Side-chain swaps in a minibinder against a MaoC family dehydratase domain

The target was the MaoC family dehydratase N-terminal domain-containing protein from a Candidatus Jordarchaeia archaeon.

Target sequence: MSESKYAKYIGMKLEPVVFEVTGDRIRQYAKATNDPNPEFHVEEDSKLVTPLSFTSVYWISAIPNFLKKVMEEGIIKDLSRLLHGGQKYEFLKPVKPGDKLELHVEIKNIYVKNNMLFLEFNLPVKNQNKELVSNLTTTFIIRPGGF

Starting minibinder sequence: VIFLPLKDYKDLVKYSNFWYREVVDKFKKENPSPETKQIAIAVFVFFLSEQLLEALKKGKISPEEAKKFNDAINDRVKKLKELVS

The predicted pose of the binder on its target:
Amino acid sequence: MSESKYAKYIGMKLEPVVFEVTGDRIRQYAKATNDPNPEFHVEEDSKLVTPLSFTSVYWISAIPNFLKKVMEEGIIKDLSRLLHGGQKYEFLKPVKPGDKLELHVEIKNIYVKNNMLFLEFNLPVKNQNKELVSNLTTTFIIRPGGF
Amino acid sequence: VIFLPLKDYKDLVKYSNFWYREVVDKFKKENPSPETKQIAIAVFVFFLSEQLLEALKKGKISPEEAKKFNDAINDRVKKLKELVS
């Protein structure tokens, strides 16, 4: 029963990571991804629209601290064995230049199936007004030898 | 999963340059622990490798271009490791 040794981590929350949203970061991202939509390239921040895919930039910023924690706890031993299982995004409010995002991580489940470790976690994102702007639910899968 | 509409090798390089800059800026602004920096480098490699494999699978780049990109990633990793200490 591999799940019993992981039960203490279910519901574990990490300290939030802060991500500062700037118009320059949005424009650089839109340029780097060759997005043709002119709303993503406007120089005036008040008129700049943030592409939804920009969520990759801010949610990834929380991943190193999360991985450090799960390695310190002995859940993951070797990141070279890491696979990305799946993702579900919920976009609730726009992200805008000037926002200071708080990236929260909570472990939802850990289990072993077919000799693979499944690490499911939730990543709610709140703005400076404590409003939920997006939520990511995702699974990391670790191959044999990495846990 | 959000996959980017990367057209060719040039687009993949532009995307990698963006992520390299983001990692460098985070190291300088936040100065996280050496251990956290090493993990961030692993994350950088992991996510760029996903984009590389997708581009290769979809025929957007050649196997020769994939090797060239992988060598460029390794060069970037070397530079990032110089910032760890």
């Amino acid at each position: 029963m591999s799940e019993s040794k992981y039960a203490k981590y279910i519901g574990m929350k990490l300290e939030p990571v802060v991500f500062e949203v700037t118009g320059d970061r949005i424009r650089q991202y839109a340029k780097a991804t060759n997005d043709p939509n002119p709303e993503f390239h406007v120089e005036e921040d008040s008129k700049l629209v943030t592409p939804l895919s920009f969520t990759s930039v801010y949610w990834i910023s929380a991943i190193p601290n999360f991985l450090k924690k799960v390695m310190e706890e002995g859940i993951i031993k070797d990141l070279s064995r890491l696979l990305h299982g799946g993702q579900k995004y919920e976009f609730l409010k726009p992200v805008k230049p000037g926002d200071k995002l708080e990236l929260h991580v909570e472990i939802k489940n850990i289990y072993v199936k077919n000799n693979m470790l499944f690490l499911e976690f939730n990543l709610p994102v709140k703005n400076q007004n404590k409003e939920l702007v997006s939520n990511l639910t995702t699974t990391f899968i670790i191959r044999p030898g990495g846990f | 999963v959000i996959f980017l509409p990367l057209k060719d090798y040039k687009d993949l390089v532009k995307y990698s340059n963006f992520w390299y800059r983001e990692v460098v800026d985070k190291f300088k602004k936040e100065n996280p622990s050496p251990e956290t920096k090493q993990i961030a480098i692993a994350v950088f490699v992991f996510f760029l490798s996903e984009q590389l494999l997708e581009a290769l699978k979809k025929g957007k780049i050649s196997p020769e271009e994939a090797k060239k990109f992988n060598d460029a990633i390794n060069d970037r990793v070397k530079k990032l490791k110089e910032l760890v200490s």

All structures and binding outcomes described here are computed predictions, not measurements.

The first variant, E22D/K26M in the binder's first helix, was computed to be strongly unfavorable against the starting design. The shorter D22 kept the salt bridge to target R25, but methionine could not replace the hydrogen bond from K26 to the backbone of target S61. Binder W19 also lost its packing on target S56 and V57. Either swap may have contributed, and the starting design remained the incumbent.

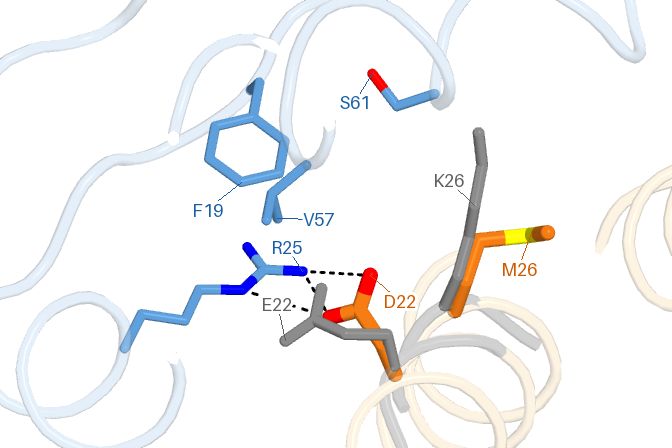
E22D/K26M near target R25, V57 and S61, with old side chains in gray, new ones in orange and target residues in blue. The close-ups each come from a single predicted structure, whose polar contacts are dashed; the text follows the consensus of the predictions, so the two can differ.

I39Q, in the second helix, gave a large predicted loss. The isoleucine had packed against target P64, L67, K68, M71 and L79, whereas the glutamine variant could not be placed on the target with confidence. A polar amide was probably a poor match for this largely hydrocarbon surface.

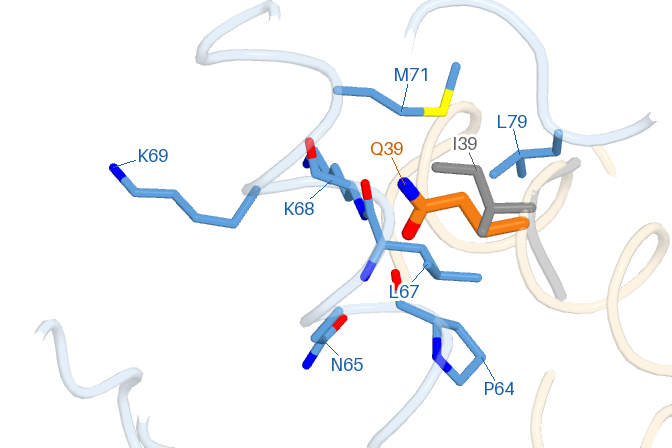
I39Q beside target P64, L67, K68, M71 and L79, with the variant laid onto the earlier pose.

The calculation strongly disfavored K14R/K26I. In the first helix, position 14 traded a hydrogen bond to target N34 for packing on A32, and position 26 traded its bond to the target S61 backbone for packing on I60. The new packing apparently did not repay two lost hydrogen bonds. Both variants lacking K26 had fared badly, though neither isolated it.

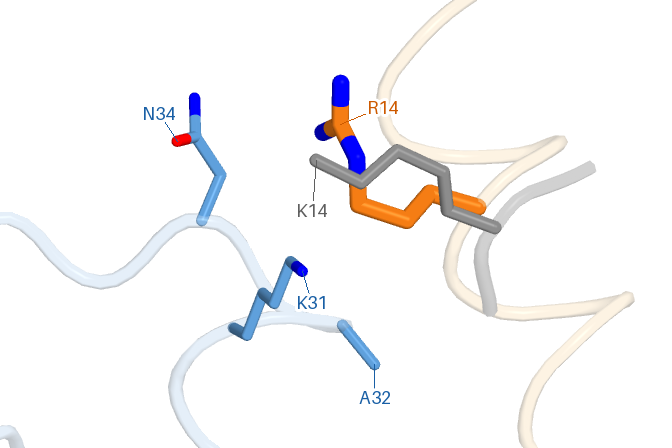
K14R beside target K31, A32 and N34.

I39L/A40V also produced a large predicted loss. Of the isoleucine's target partners, leucine retained only P64 and K68, while V40 packed on P64 as alanine had. Binder K26 and S33 lost their hydrogen bonds, and binder F47 left target I60. Although both swaps preserved nonpolar character, their altered shapes may have shifted how the second helix sat.

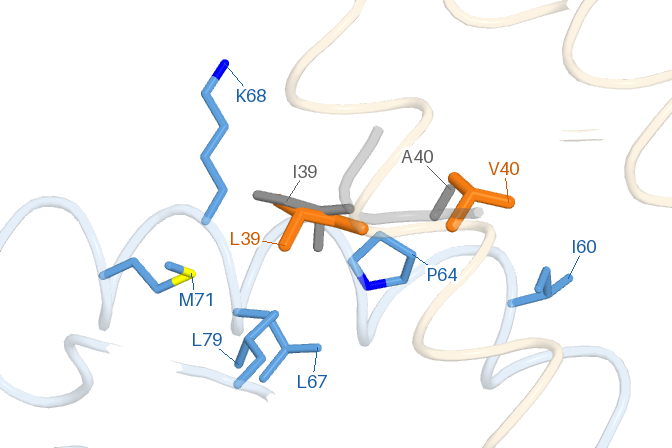
I39L/A40V with target I60, P64, L67, K68, M71 and L79.

I39Y/F47G was computed to be unfavorable. Tyrosine kept all the target partners of I39, but glycine gave up the packing of F47 on target W59 and I60. Binder V43 picked up target I60 and P64, and a hydrogen bond formed from binder T36 to target N65 while that from binder S33 to target K68 disappeared. Losing the ring at 47, and putting flexible glycine in a helix, was a plausible but unisolated cause.

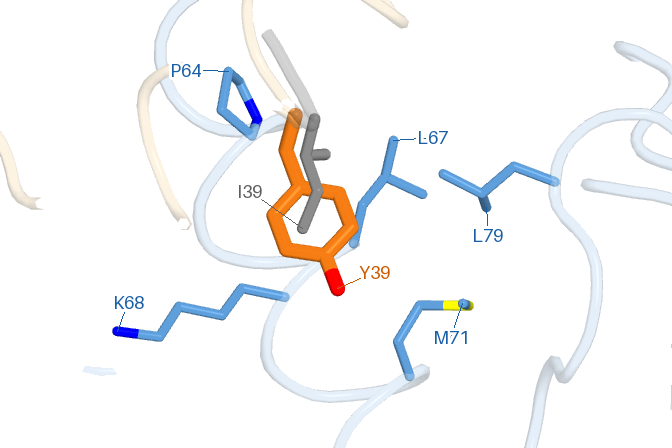
I39Y among target P64, L67, K68, M71 and L79.

F46Y, in the second helix, brought a predicted loss. Phenylalanine had rested on the target strand at L82, L83 and H84, which tyrosine only grazed. Binder V43 and F47 also lost contact with target I63 and W59, respectively. The added hydroxyl seemed to suit this patch poorly, and a new hydrogen bond from binder R21 to target Q28 did not make up the difference.

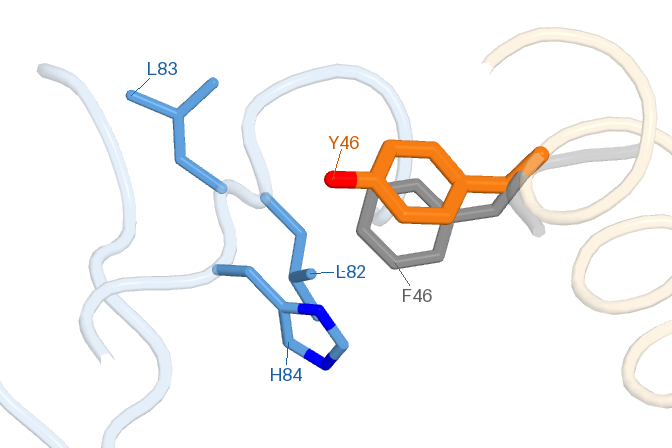
F46Y against target L82, L83 and H84.

W19F was strongly disfavored by the calculation. From the first helix, tryptophan had spanned target S56, V57 and I60, while the smaller ring reached only V57. Binder F47 lost target W59, and binder V1 gained contacts with target H84. These changes hinted at a shifted fit but did not explain the size of the penalty.

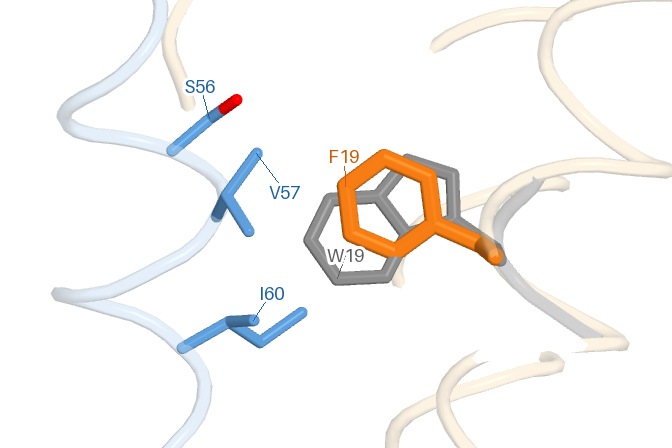
W19F near target S56, V57 and I60.

K14S/S33D gave a predicted gain and became the incumbent. The short S14 hydrogen-bonded to the backbone of target A32, replacing the lysine's bond to N34. In the binder loop between the first two helices, D33 turned a hydrogen bond with target K68 into a salt bridge. Charge pairing and a less flexible hydrogen-bond partner could each have helped, but their shares were not separated.

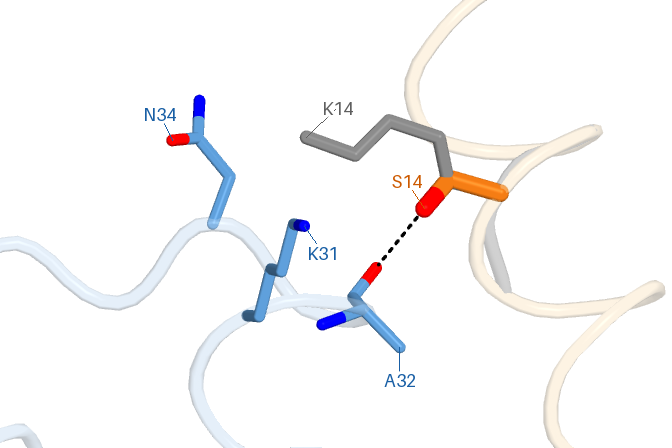
K14S beside target K31, A32 and N34.

T36L/K60N was computed to be favorable, and both swaps were carried forward. Near the start of the second helix, T36 had only brushed target P64, N65 and K68, whereas leucine packed against them. Binder loop position 60 had no lasting target contact before or after. The longer nonpolar side chain at 36 was thus the likelier source of the gain, though it was not tested alone.

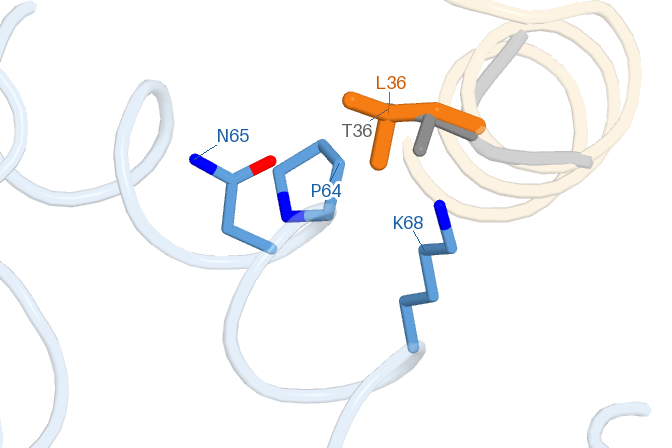
T36L with target P64, N65 and K68.

The calculation favored A42F, which joined the incumbent. Alanine in the second helix had scarcely reached target L79, while phenylalanine packed on L67, L79 and L82. This single swap probably filled an open space, covering a cluster of leucines with a nonpolar ring.

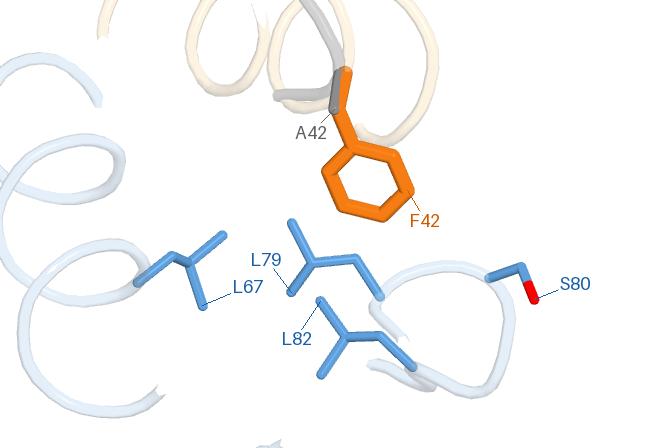
A42F among target L67, L79, S80 and L82.

P5D/L6E, in the binder's N-terminal loop, led to a large predicted loss. P5 had lain loosely near target T33 and D35, and L6 had packed on T33. The variant had no reliable bound arrangement. Two carboxylates near target D35 may have been repelled, and the loop also lost a rigid proline and a nonpolar contact.

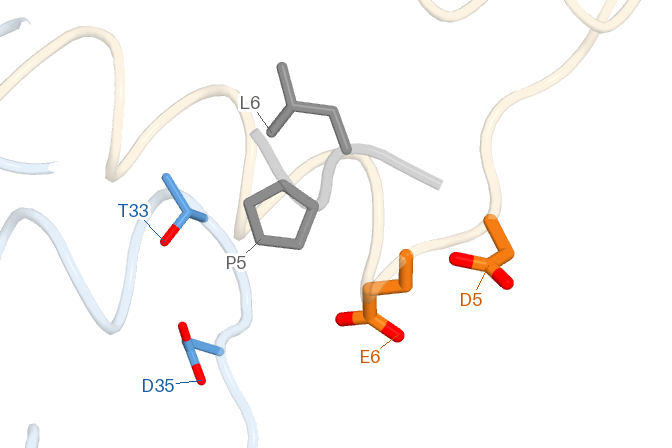
P5D/L6E near target T33 and D35, with the variant laid onto the earlier pose.

A40P/E50F was computed to be strongly unfavorable. In the second helix, A40 had packed on target P64, and E50 had both touched and hydrogen-bonded to target H84. The modeling found no convincing placement for the variant. Proline could have distorted the helix, and phenylalanine could not supply the hydrogen bond.

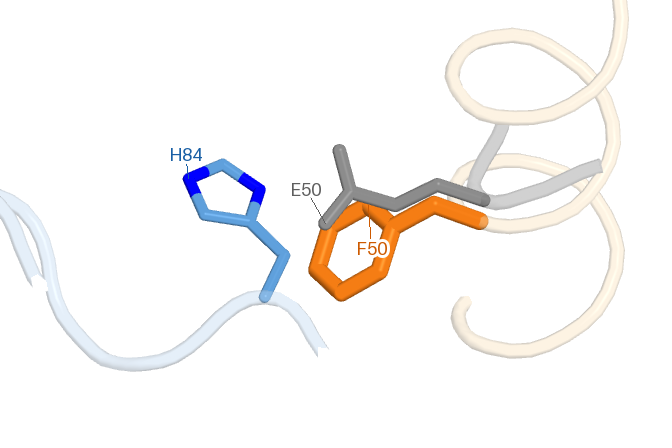
E50F beside target H84, with the variant laid onto the earlier pose.

A large predicted loss followed F18E in the first helix. The ring had covered target Q28, Y29, A32 and V57, of which glutamate kept only Q28. Binder Y15 moved from target T33 to Y29, and binder W19 lost target S56 and V57. F18 therefore appeared to be a nonpolar anchor that also held its neighbors in place.

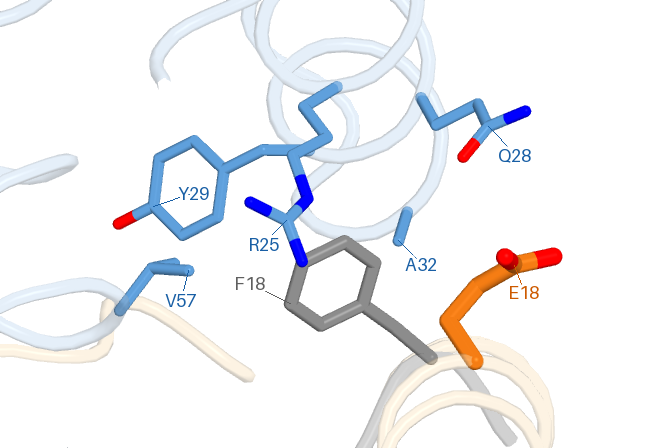
F18E with target R25, Q28, Y29, A32 and V57.

L4N/F46E was strongly disfavored. Loop residue L4 had made only glancing contact with target Y29 and S53, whereas F46 had packed on target L82, L83 and H84. The variant's position on the target was uncertain. A charge at 46 was the likelier culprit, since even a hydroxyl there had been unfavorable, but L4N could not be excluded.

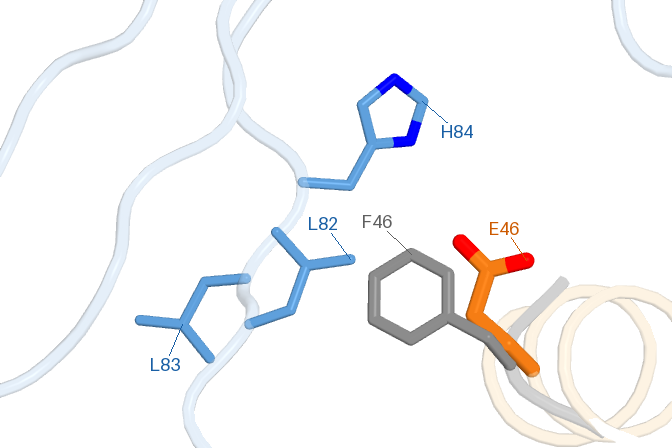
F46E against target L82, L83 and H84, with the variant laid onto the earlier pose.

Y15D/V43A gave a large predicted loss. In the first helix, Y15 had packed on target T33 and formed a backbone-to-backbone hydrogen bond with A32. In the second, V43 had packed on target I63 and P64. No dependable complex emerged, perhaps because nonpolar bulk had been removed from both helices at once.

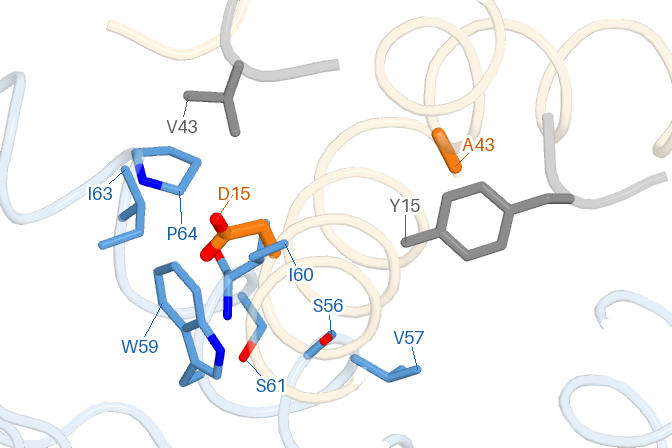
Y15D/V43A with target S56, V57, W59, I60, I63 and P64, the variant laid onto the earlier pose.

W19M was computed to be roughly neutral, and the incumbent was kept. Methionine gave up target S56 and I60 and only skimmed V57, while binder Y15 gained packing on target Y29 and binder E22 on V57. Those neighbors may have compensated. Because W19F had been costly in an earlier background, side-chain size alone could not account for this position.

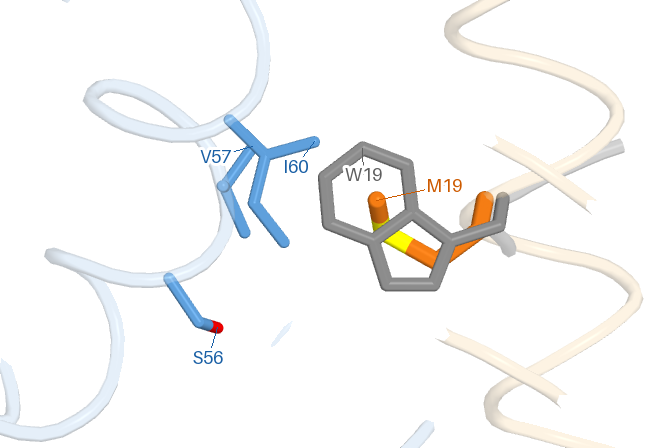
W19M near target S56, V57 and I60.

L4Y made little predicted difference and was not adopted. Both leucine and tyrosine lay only loosely against target Y29 and S53. Unlike the ring introduced at 42, this one added no firm packing, which probably explained the unchanged outcome.

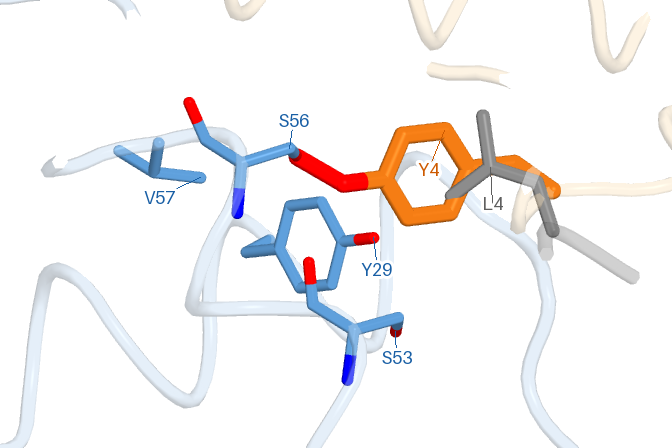
L4Y near target Y29, S53, S56 and V57.

The calculation strongly disfavored V1I/A40Q. The binder's terminal V1 had only lightly touched target Q87 and Y89, while A40 sat against target P64. The variant could not be confidently positioned. A long polar side chain at 40 seemed more disruptive than a conservative swap at the terminus, but the two were not separated.

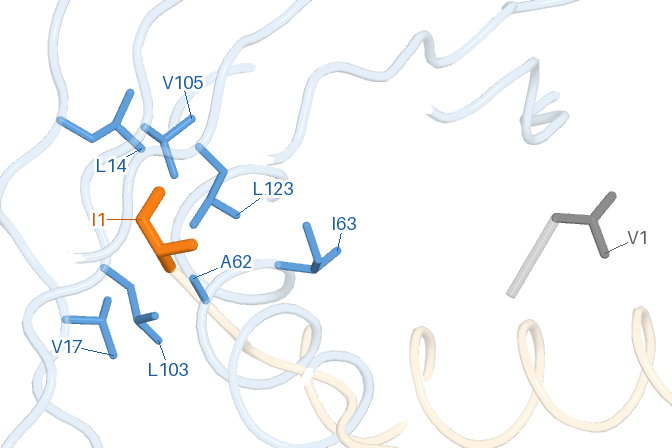
V1I with target L14, V17, A62, I63, L103, V105 and L123, the variant laid onto the earlier pose.

The best design overall carried K14S/S33D/T36L/A42F/K60N. It showed a large predicted gain over the start and a confidently modeled interface.

Final minibinder sequence: VIFLPLKDYKDLVSYSNFWYREVVDKFKKENPDPELKQIAIFVFVFFLSEQLLEALKKGNISPEEAKKFNDAINDRVKKLKELVS

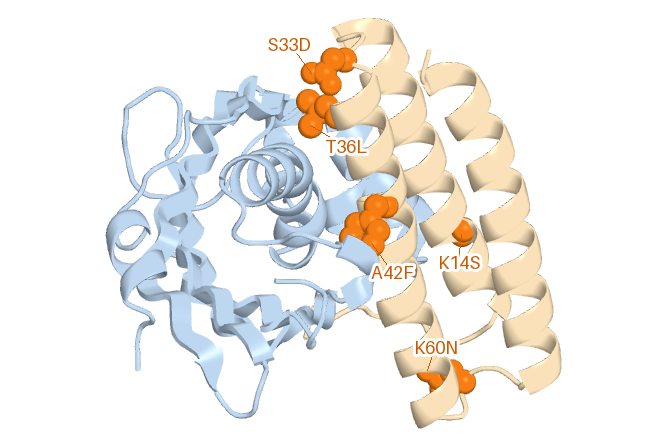
The final complex, with the target in pale blue, the binder in pale orange and side chains that differ from the start as orange spheres.

For this target, the predictions favor two binder helices presenting closely fitted nonpolar side chains. On the first, F18 covers target Y29, A32 and V57, flanked by Y15 on target T33 and by W19, where methionine was tolerated but phenylalanine was not. On the second, L36, I39, A40 and V43 gather around target P64, F42 covers target L67, L79 and L82, F46 rests on target L82 to H84, and F47 meets target W59 and I60. Around this core, the favored design pairs acidic E22 and D33 with target R25 and K68. It also makes hydrogen bonds from D11, S14, K26 and E50 to target N34, the A32 backbone, the S61 backbone and H84, respectively.

The calculations argue most directly against a charge at binder position 18, a polar amide at 39 and even an added hydroxyl at 46. With less certainty, because the swaps came in pairs, they discourage replacing the small A40, removing K26, shrinking Y15, V43 or F47, and placing acidic residues at 5 and 6. Added bulk was favored where it turned a near miss into real nonpolar packing, most clearly at 42.